A lysine on one helix of the target, a NIPSNAP domain-containing protein, meets two acidic side chains, a tyrosine and a leucine from the antibody Fv studied here. Around it, the site spreads over helices and onto a neighbouring strand.

Target sequence: MFYRRKHYIIKSSFIETFNDHFNNTNLPNQLKHGSRLVGRWMRDQKDGTTEVFAIWEYDHYEDYIAIETQIKNDRAHVARIKDWYELHGGRDHVLSEYILEVKNEALEDTVSK

Starting Fv: VH: QVQLQESGPGLVKPSETLSLTCTVSGFSVSLYDLHWVRQAPGKGLEWLGVIYTTGLTIYNTPFTSRLTISVDTSKNQFSLKLSSVTAADTAVYYCAREDYLILVHWGQGTLVTVSS VL: EIVLTQSPDFQSVTPKEKVTITCRASQSVFKYLHWYQQKPDQSPKLLIKHVSTLQSGIPSRFSGSGSGTDFTLTINSLEAEDAATYYCQQDDDYPWTFGQGTKLEIK

The two are predicted to dock like this:
Amino acid sequence: MFYRRKHYIIKSSFIETFNDHFNNTNLPNQLKHGSRLVGRWMRDQKDGTTEVFAIWEYDHYEDYIAIETQIKNDRAHVARIKDWYELHGGRDHVLSEYILEVKNEALEDTVSK
Amino acid sequence: QVQLQESGPGLVKPSETLSLTCTVSGFSVSLYDLHWVRQAPGKGLEWLGVIYTTGLTIYNTPFTSRLTISVDTSKNQFSLKLSSVTAADTAVYYCAREDYLILVHWGQGTLVTVSS
Amino acid sequence: EIVLTQSPDFQSVTPKEKVTITCRASQSVFKYLHWYQQKPDQSPKLLIKHVSTLQSGIPSRFSGSGSGTDFTLTINSLEAEDAATYYCQQDDDYPWTFGQGTKLEIK
């Protein structure tokens, strides 16, 4: 098993828009290409930002590599992402004003079997 | 304003490692897919590879055993290392930022000469 | 690997002429074909994306057409500043590849 955490800090005023984008666009595309979602959660940080993270599961690291390459080359998906950013002022604007941090981190399982 | 700037040694000896840094401003290296492209003197453009925002890399086939692209988020930089260089690796090296699978923003390029 | 073959390799042209540069792909790249301009000692500059979409700030005398395997860059009234080398590039599949280039020289 390979696990990764996708982690964000989001301006709280944008969180509903951000989560709608995930549910309507990013999640369906990930599932279509073979990613499995363990879960996705948010937490209000009480400073005008909201923490969001998701944990994704893959049989092997090589499957993760193949899936990410397929997602990158999914032209209809790339077009939907571009249109969403343009609707909200452009990618540079969204990533400077609303989506404040983005991390993708490999995780190690610590539970004894 | 989006800017990219290559830096590194202009001269590298054969069999050694070519090491370049791209320093960027106007965006975070962690939020965009970032590319290296090179051009041998008097020749065409050759795509070397990309590093995704996830840290995942794809390299052009001749370079898979010799090329490393990496990101330093704290310095807002990304880098290229090309091991075991020969005279055939003499080129101008460009860093570039991708916008939706298109290379829109390029550095000015830096010439690296591989010579004894 | 997708090979892009440009024609001609070199052309000497007079200002105000119409110039046509072709790019042929070894397999269909659909519309994932872009054009760059490179002047001496400069980095490449995006002219046209996705076959026919003009990049912001590029003069309207530049246009692109084609699909699948055959693509054309057209300059409808050449200006002296258009002296440069032109490259097609595909992003349909990895590795990304460029054509060998077409050098335009102004008389």

All structures and binding effects here are computational predictions, not measurements. Antibody residues are marked HC (heavy chain) or LC (light chain) and numbered sequentially along each chain, not by an antibody scheme.

The lysine is target Lys72. At the start it forms salt bridges with HC Asp33 and HC Glu98, while HC Tyr52 and HC Leu101 lie against it. Further salt bridges join HC Arg97 to target Asp92 and LC Asp91 to target Arg75. Each design is made from the current lead, initially this Fv, and compared with it.

## Design 1: HC Leu31 to Thr

Mutating HC Leu31 to Thr is predicted to leave affinity about the same. In this CDR-H1 position, both residues touch target Leu95 and Val102 and hydrogen-bond through their backbone to target Arg91. A smaller, more polar side chain apparently suffices. The current lead keeps leucine.

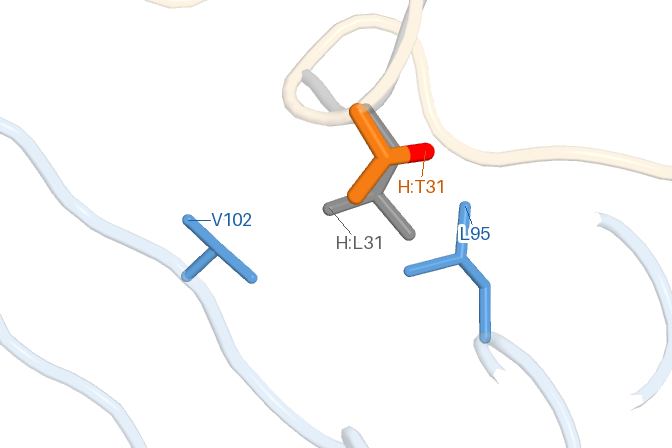
HC Leu31 to Thr, with the old side chain in gray, the new one in orange, and target Leu95 and Val102 in blue. Dashes in these pictures mark polar contacts in a single prediction; only those that persist from model to model count as bonds in the text.

## Design 2: HC Ser30 to Gly and HC Leu56 to Ile

Our calculations indicate that HC Ser30 to Gly with HC Leu56 to Ile strongly favors complex formation. The serine only grazes target Val102, and glycine makes no lasting contact. In CDR-H2, isoleucine keeps leucine's contacts with target Ile65 and Glu68 and adds Tyr64. Its branching may fit this helix better, or glycine may relax CDR-H1, but the two effects cannot be separated. Both mutations enter the current lead.

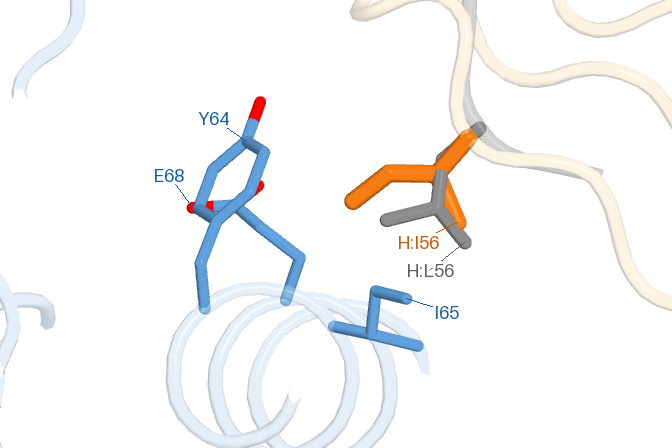
HC Leu56 to Ile beside target Tyr64, Ile65 and Glu68.

## Design 3: HC Tyr100 to Glu

With HC Tyr100 to Glu in place, the antibody is expected to bind far worse. The CDR-H3 tyrosine lies across target Val78, Lys82, Tyr85 and Arg91. Glutamate retains only the Lys82 contact and brings a negative charge near target Glu86. Lost packing and repulsion probably both contribute, and tyrosine stays.

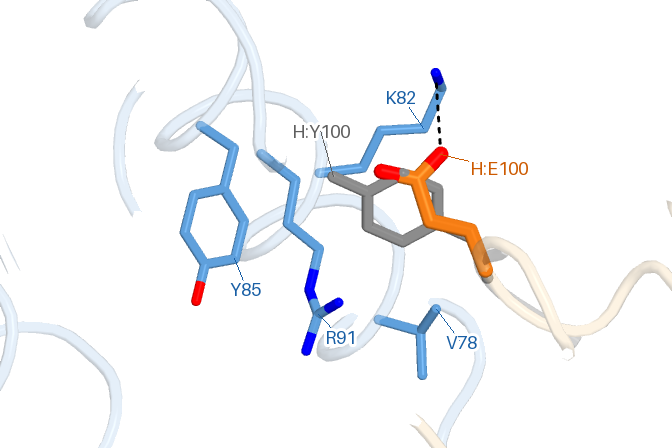
HC Tyr100 to Glu among target Val78, Lys82, Tyr85 and Arg91.

## Design 4: HC Leu101 to Gly

The sequence containing HC Leu101 to Gly is predicted to bind more loosely. This CDR-H3 leucine rests against target Lys72, Arg75 and Val78, and glycine holds none of them. Packing also disappears between HC Thr54 and target Asn104, HC Tyr100 and target Val78, and LC Tyr94 and target Thr69. A new salt bridge from LC Asp92 to target Arg75 apparently cannot compensate, so leucine is retained.

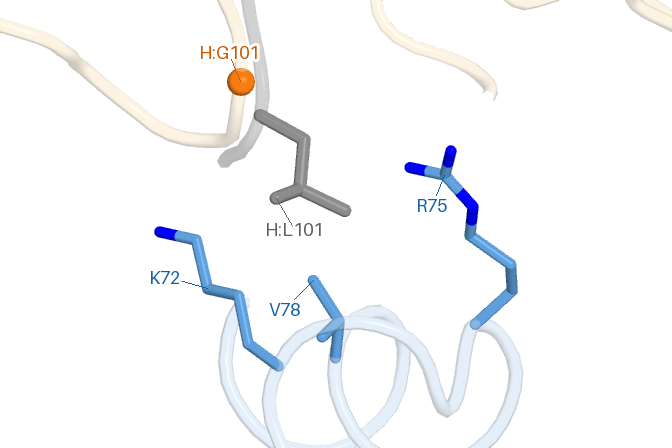
HC Leu101 to Gly beside target Lys72, Arg75 and Val78.

## Design 5: HC Tyr100 to Phe

Our model estimates that HC Tyr100 to Phe leaves binding essentially unchanged. Phenylalanine preserves the tyrosine's contacts and also reaches target Ile81. Together with design 3, this suggests that the ring does the work and the hydroxyl is dispensable. The current lead stands.

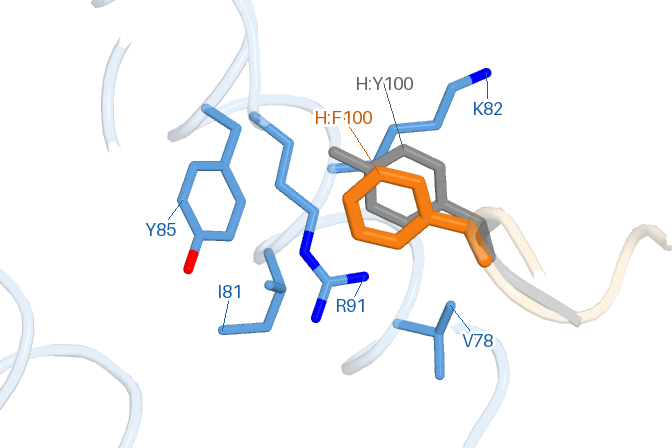
HC Tyr100 to Phe among target Val78, Ile81, Lys82, Tyr85 and Arg91.

## Design 6: LC Asp92 to Arg

Incorporating LC Asp92 to Arg is predicted to make little difference to affinity. Either side chain at this CDR-L3 position only brushes target Arg75, which may explain why even a charge reversal is tolerated. The mutation is not carried forward.

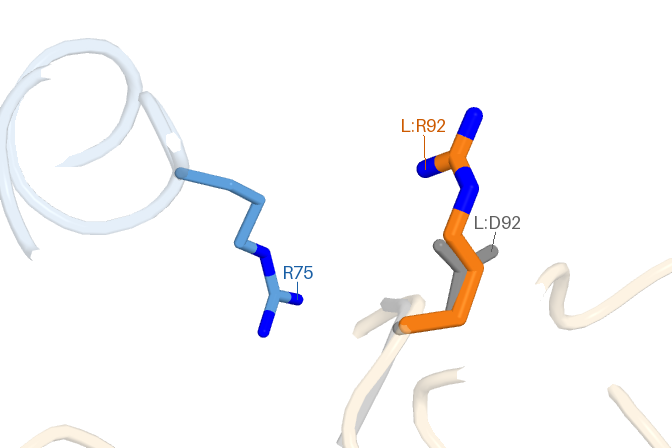
LC Asp92 to Arg near target Arg75.

## Design 7: HC Tyr52 to Asn and HC Glu98 to Gln

Our calculations indicate that HC Tyr52 to Asn with HC Glu98 to Gln strongly disfavors complex formation. In the current lead, the tyrosine lies against target Lys72 and the glutamate pairs with its charge. The variant cannot be placed reliably on the target, so its contacts are unknown. Removing both a ring and a charge from around the lysine is a plausible cause, though neither mutation is tested alone. Both are dropped.

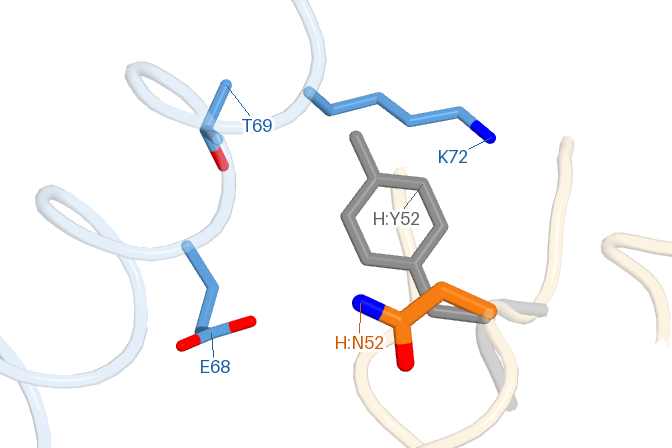
HC Tyr52 to Asn, with the variant overlaid on the earlier design's pose, near target Glu68, Thr69 and Lys72.

## Design 8: HC Leu31 to Phe

With HC Leu31 to Phe, the antibody is expected to bind about as well as before. The ring keeps leucine's contacts and extends to target Ile99 and Glu101, while LC Lys49 comes near the similarly charged target Lys82. These changes might offset each other, or the position may simply be permissive, as threonine suggests. Leucine stays.

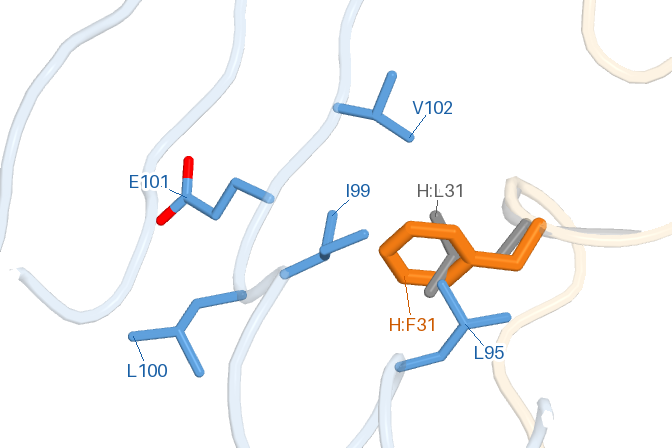
HC Leu31 to Phe beside target Leu95, Ile99, Leu100, Glu101 and Val102.

## Design 9: HC Tyr32 to Phe

The sequence containing HC Tyr32 to Phe binds with much the same predicted tightness. The CDR-H1 ring still rests on target Arg91 and Leu95, but the hydrogen bond to target Asp92 goes with the hydroxyl. HC Thr54 also lets go of target Asn104, and LC Tyr94 of target Thr69. These interactions seem to contribute little here. The current lead is unchanged.

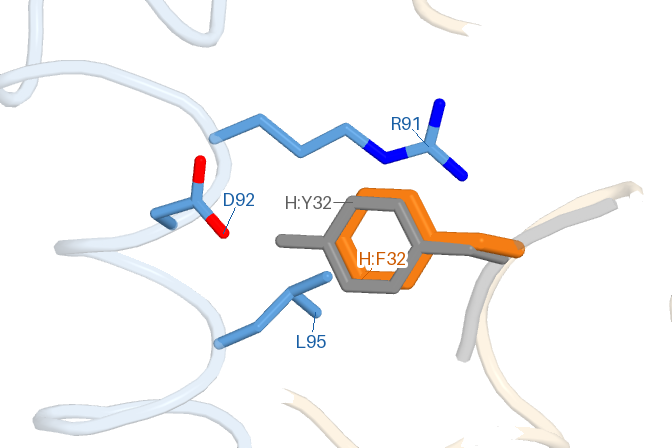
HC Tyr32 to Phe beside target Arg91, Asp92 and Leu95.

## Design 10: HC Ile58 to Asn and HC Tyr100 to Gln

Our model estimates that HC Ile58 to Asn with HC Tyr100 to Gln greatly diminishes binding. The isoleucine makes only glancing contact with target Thr69, whereas the tyrosine covers a broad helical patch. No trustworthy structure emerges for this complex. Loss of the ring would fit designs 3 and 5, but a cost at HC position 58 cannot be excluded. Neither mutation is kept.

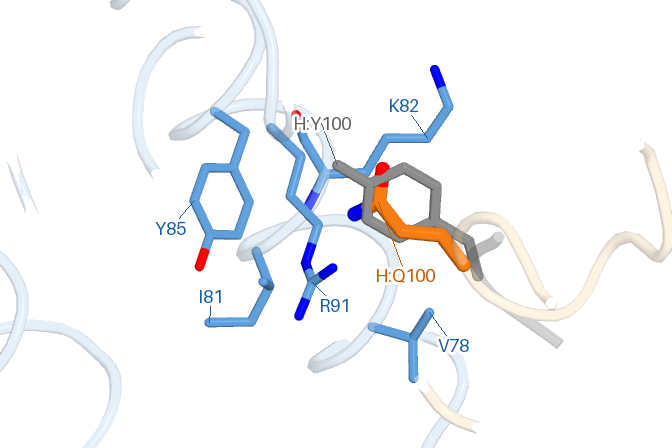
HC Tyr100 to Gln with target Val78, Ile81, Lys82, Tyr85 and Arg91.

## Design 11: HC Ser28 to Arg

Incorporating HC Ser28 to Arg is predicted to boost affinity. Serine at this CDR-H1 position has no stable contact with the target. Arginine hydrogen-bonds to the backbone of target Leu95, Ile99 and Leu100 and leans against Leu100. Its length and multiple donors suit exposed carbonyl oxygens, which probably outweighs the lost packing of HC Thr54 on target Asn104. This design becomes the current lead.

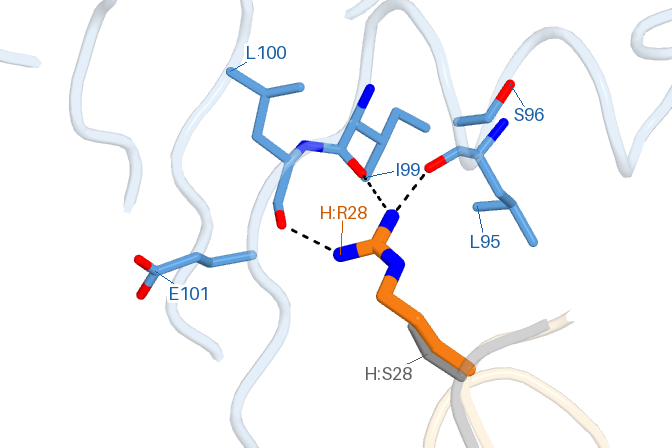
HC Ser28 to Arg beside target Leu95, Ser96, Ile99, Leu100 and Glu101.

## Design 12: HC Thr53 to Asp

Our calculations indicate that HC Thr53 to Asp favors complex formation. The CDR-H2 threonine has no regular target partner, whereas aspartate forms a salt bridge with target Lys72. That lysine now also packs against HC Asp33, but loses its bridge to HC Glu98 and its contact with HC Leu101. The gain may therefore reflect a better arrangement of acids around it. The aspartate joins the current lead.

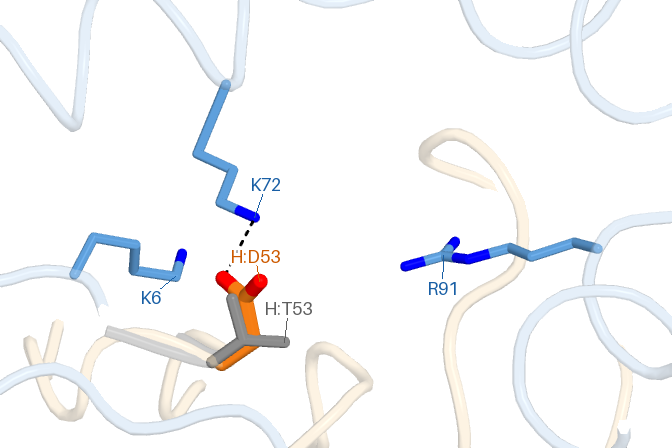
HC Thr53 to Asp with target Lys6, Lys72 and Arg91.

## Design 13: HC Leu31 to Thr

With HC Leu31 to Thr in this newer background, the antibody is expected to bind about the same. Threonine again preserves the contacts with target Arg91, Leu95 and Val102. HC Thr54 regains its packing on target Asn104, while HC Arg28 loses its hydrogen bond and packing with target Leu100, apparently an even trade. The current lead retains leucine.

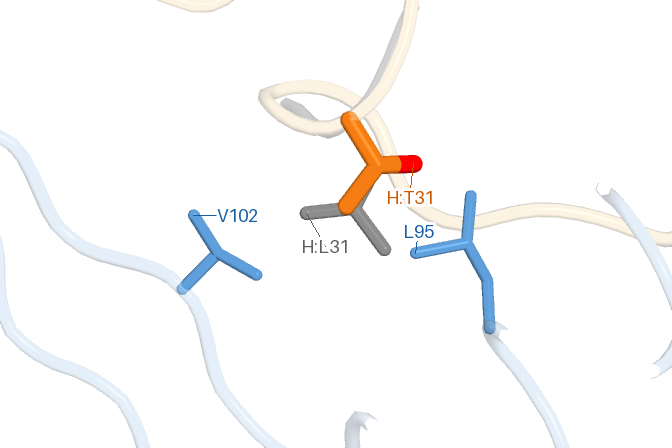
HC Leu31 to Thr beside target Leu95 and Val102.

## Design 14: HC Ile56 to Val

The sequence containing HC Ile56 to Val is predicted to bind about as tightly. Valine, also branched at its beta carbon, still touches target Tyr64, Ile65 and Glu68, and HC Thr54 gains a hydrogen bond to that glutamate. Isoleucine's extra carbon seems unnecessary, but the current lead stays as it is.

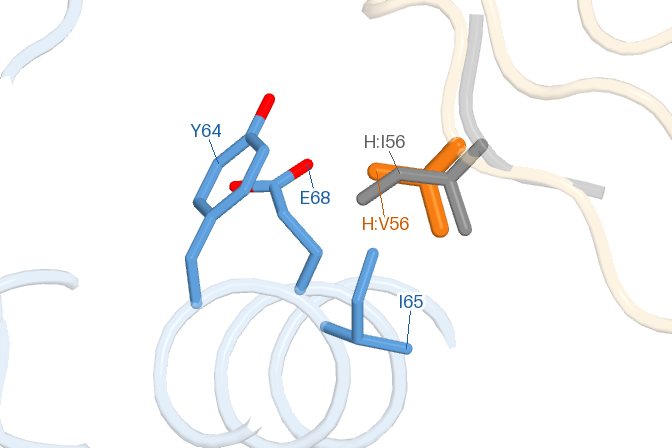
HC Ile56 to Val beside target Tyr64, Ile65 and Glu68.

## Design 15: HC Gly30 to Asn

Our model estimates that HC Gly30 to Asn has little effect on binding. Where glycine makes no lasting contact, asparagine hydrogen-bonds to the backbone of target Val102, while HC Arg28 stops packing against target Leu100. The new bond may only repay that loss and the cost of displacing water. Glycine is kept.

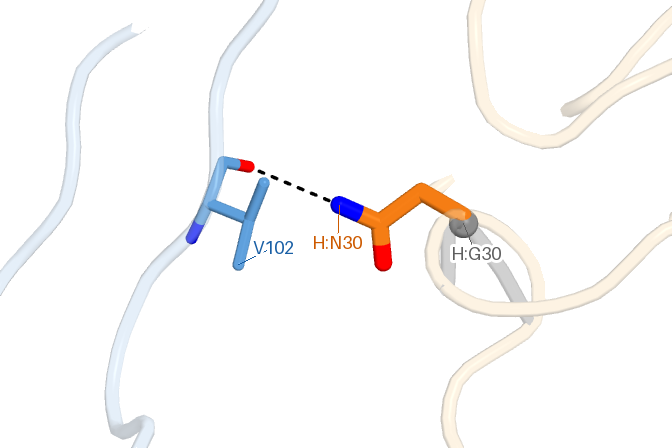
HC Gly30 to Asn near target Val102.

## What this target asks of a binder

Design 12 is the best overall, with a confidently modelled interface and far better predicted binding than the start. It carries HC Ser28 to Arg, HC Ser30 to Gly, HC Thr53 to Asp and HC Leu56 to Ile.

Final Fv: VH: QVQLQESGPGLVKPSETLSLTCTVSGFRVGLYDLHWVRQAPGKGLEWLGVIYDTGITIYNTPFTSRLTISVDTSKNQFSLKLSSVTAADTAVYYCAREDYLILVHWGQGTLVTVSS VL: EIVLTQSPDFQSVTPKEKVTITCRASQSVFKYLHWYQQKPDQSPKLLIKHVSTLQSGIPSRFSGSGSGTDFTLTINSLEAEDAATYYCQQDDDYPWTFGQGTKLEIK

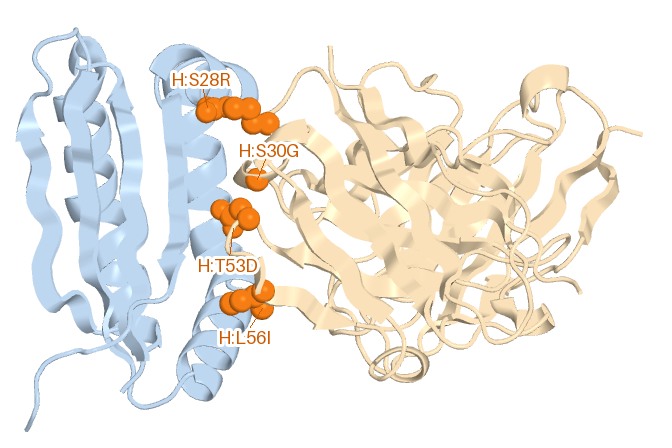
The final complex, with the target in pale blue, the antibody in pale orange and side chains that differ from the start as orange spheres.

The predictions favor surrounding target Lys72 with acids and a ring, here HC Asp33, HC Asp53 and HC Tyr52. They also favor tyrosine or phenylalanine at HC 100 against target Val78, Lys82, Tyr85 and Arg91, a hydrophobic side chain such as leucine at HC 101, and arginine at HC 28 to reach the target backbone. Isoleucine or valine suits HC 56, although isoleucine's gain is seen only together with HC Gly30. The salt bridges from HC Arg97 and LC Asp91 persist in the final model but are not tested by mutation.

HC 31 and LC 92 tolerate the substitutions tried, HC 30 accepts asparagine, and HC 32 can spare its hydroxyl. The predictions argue against replacing the HC 100 ring with an acid, and probably with an amide, against stripping the side chain from HC 101, and against removing the HC Tyr52 ring and the HC Glu98 charge together.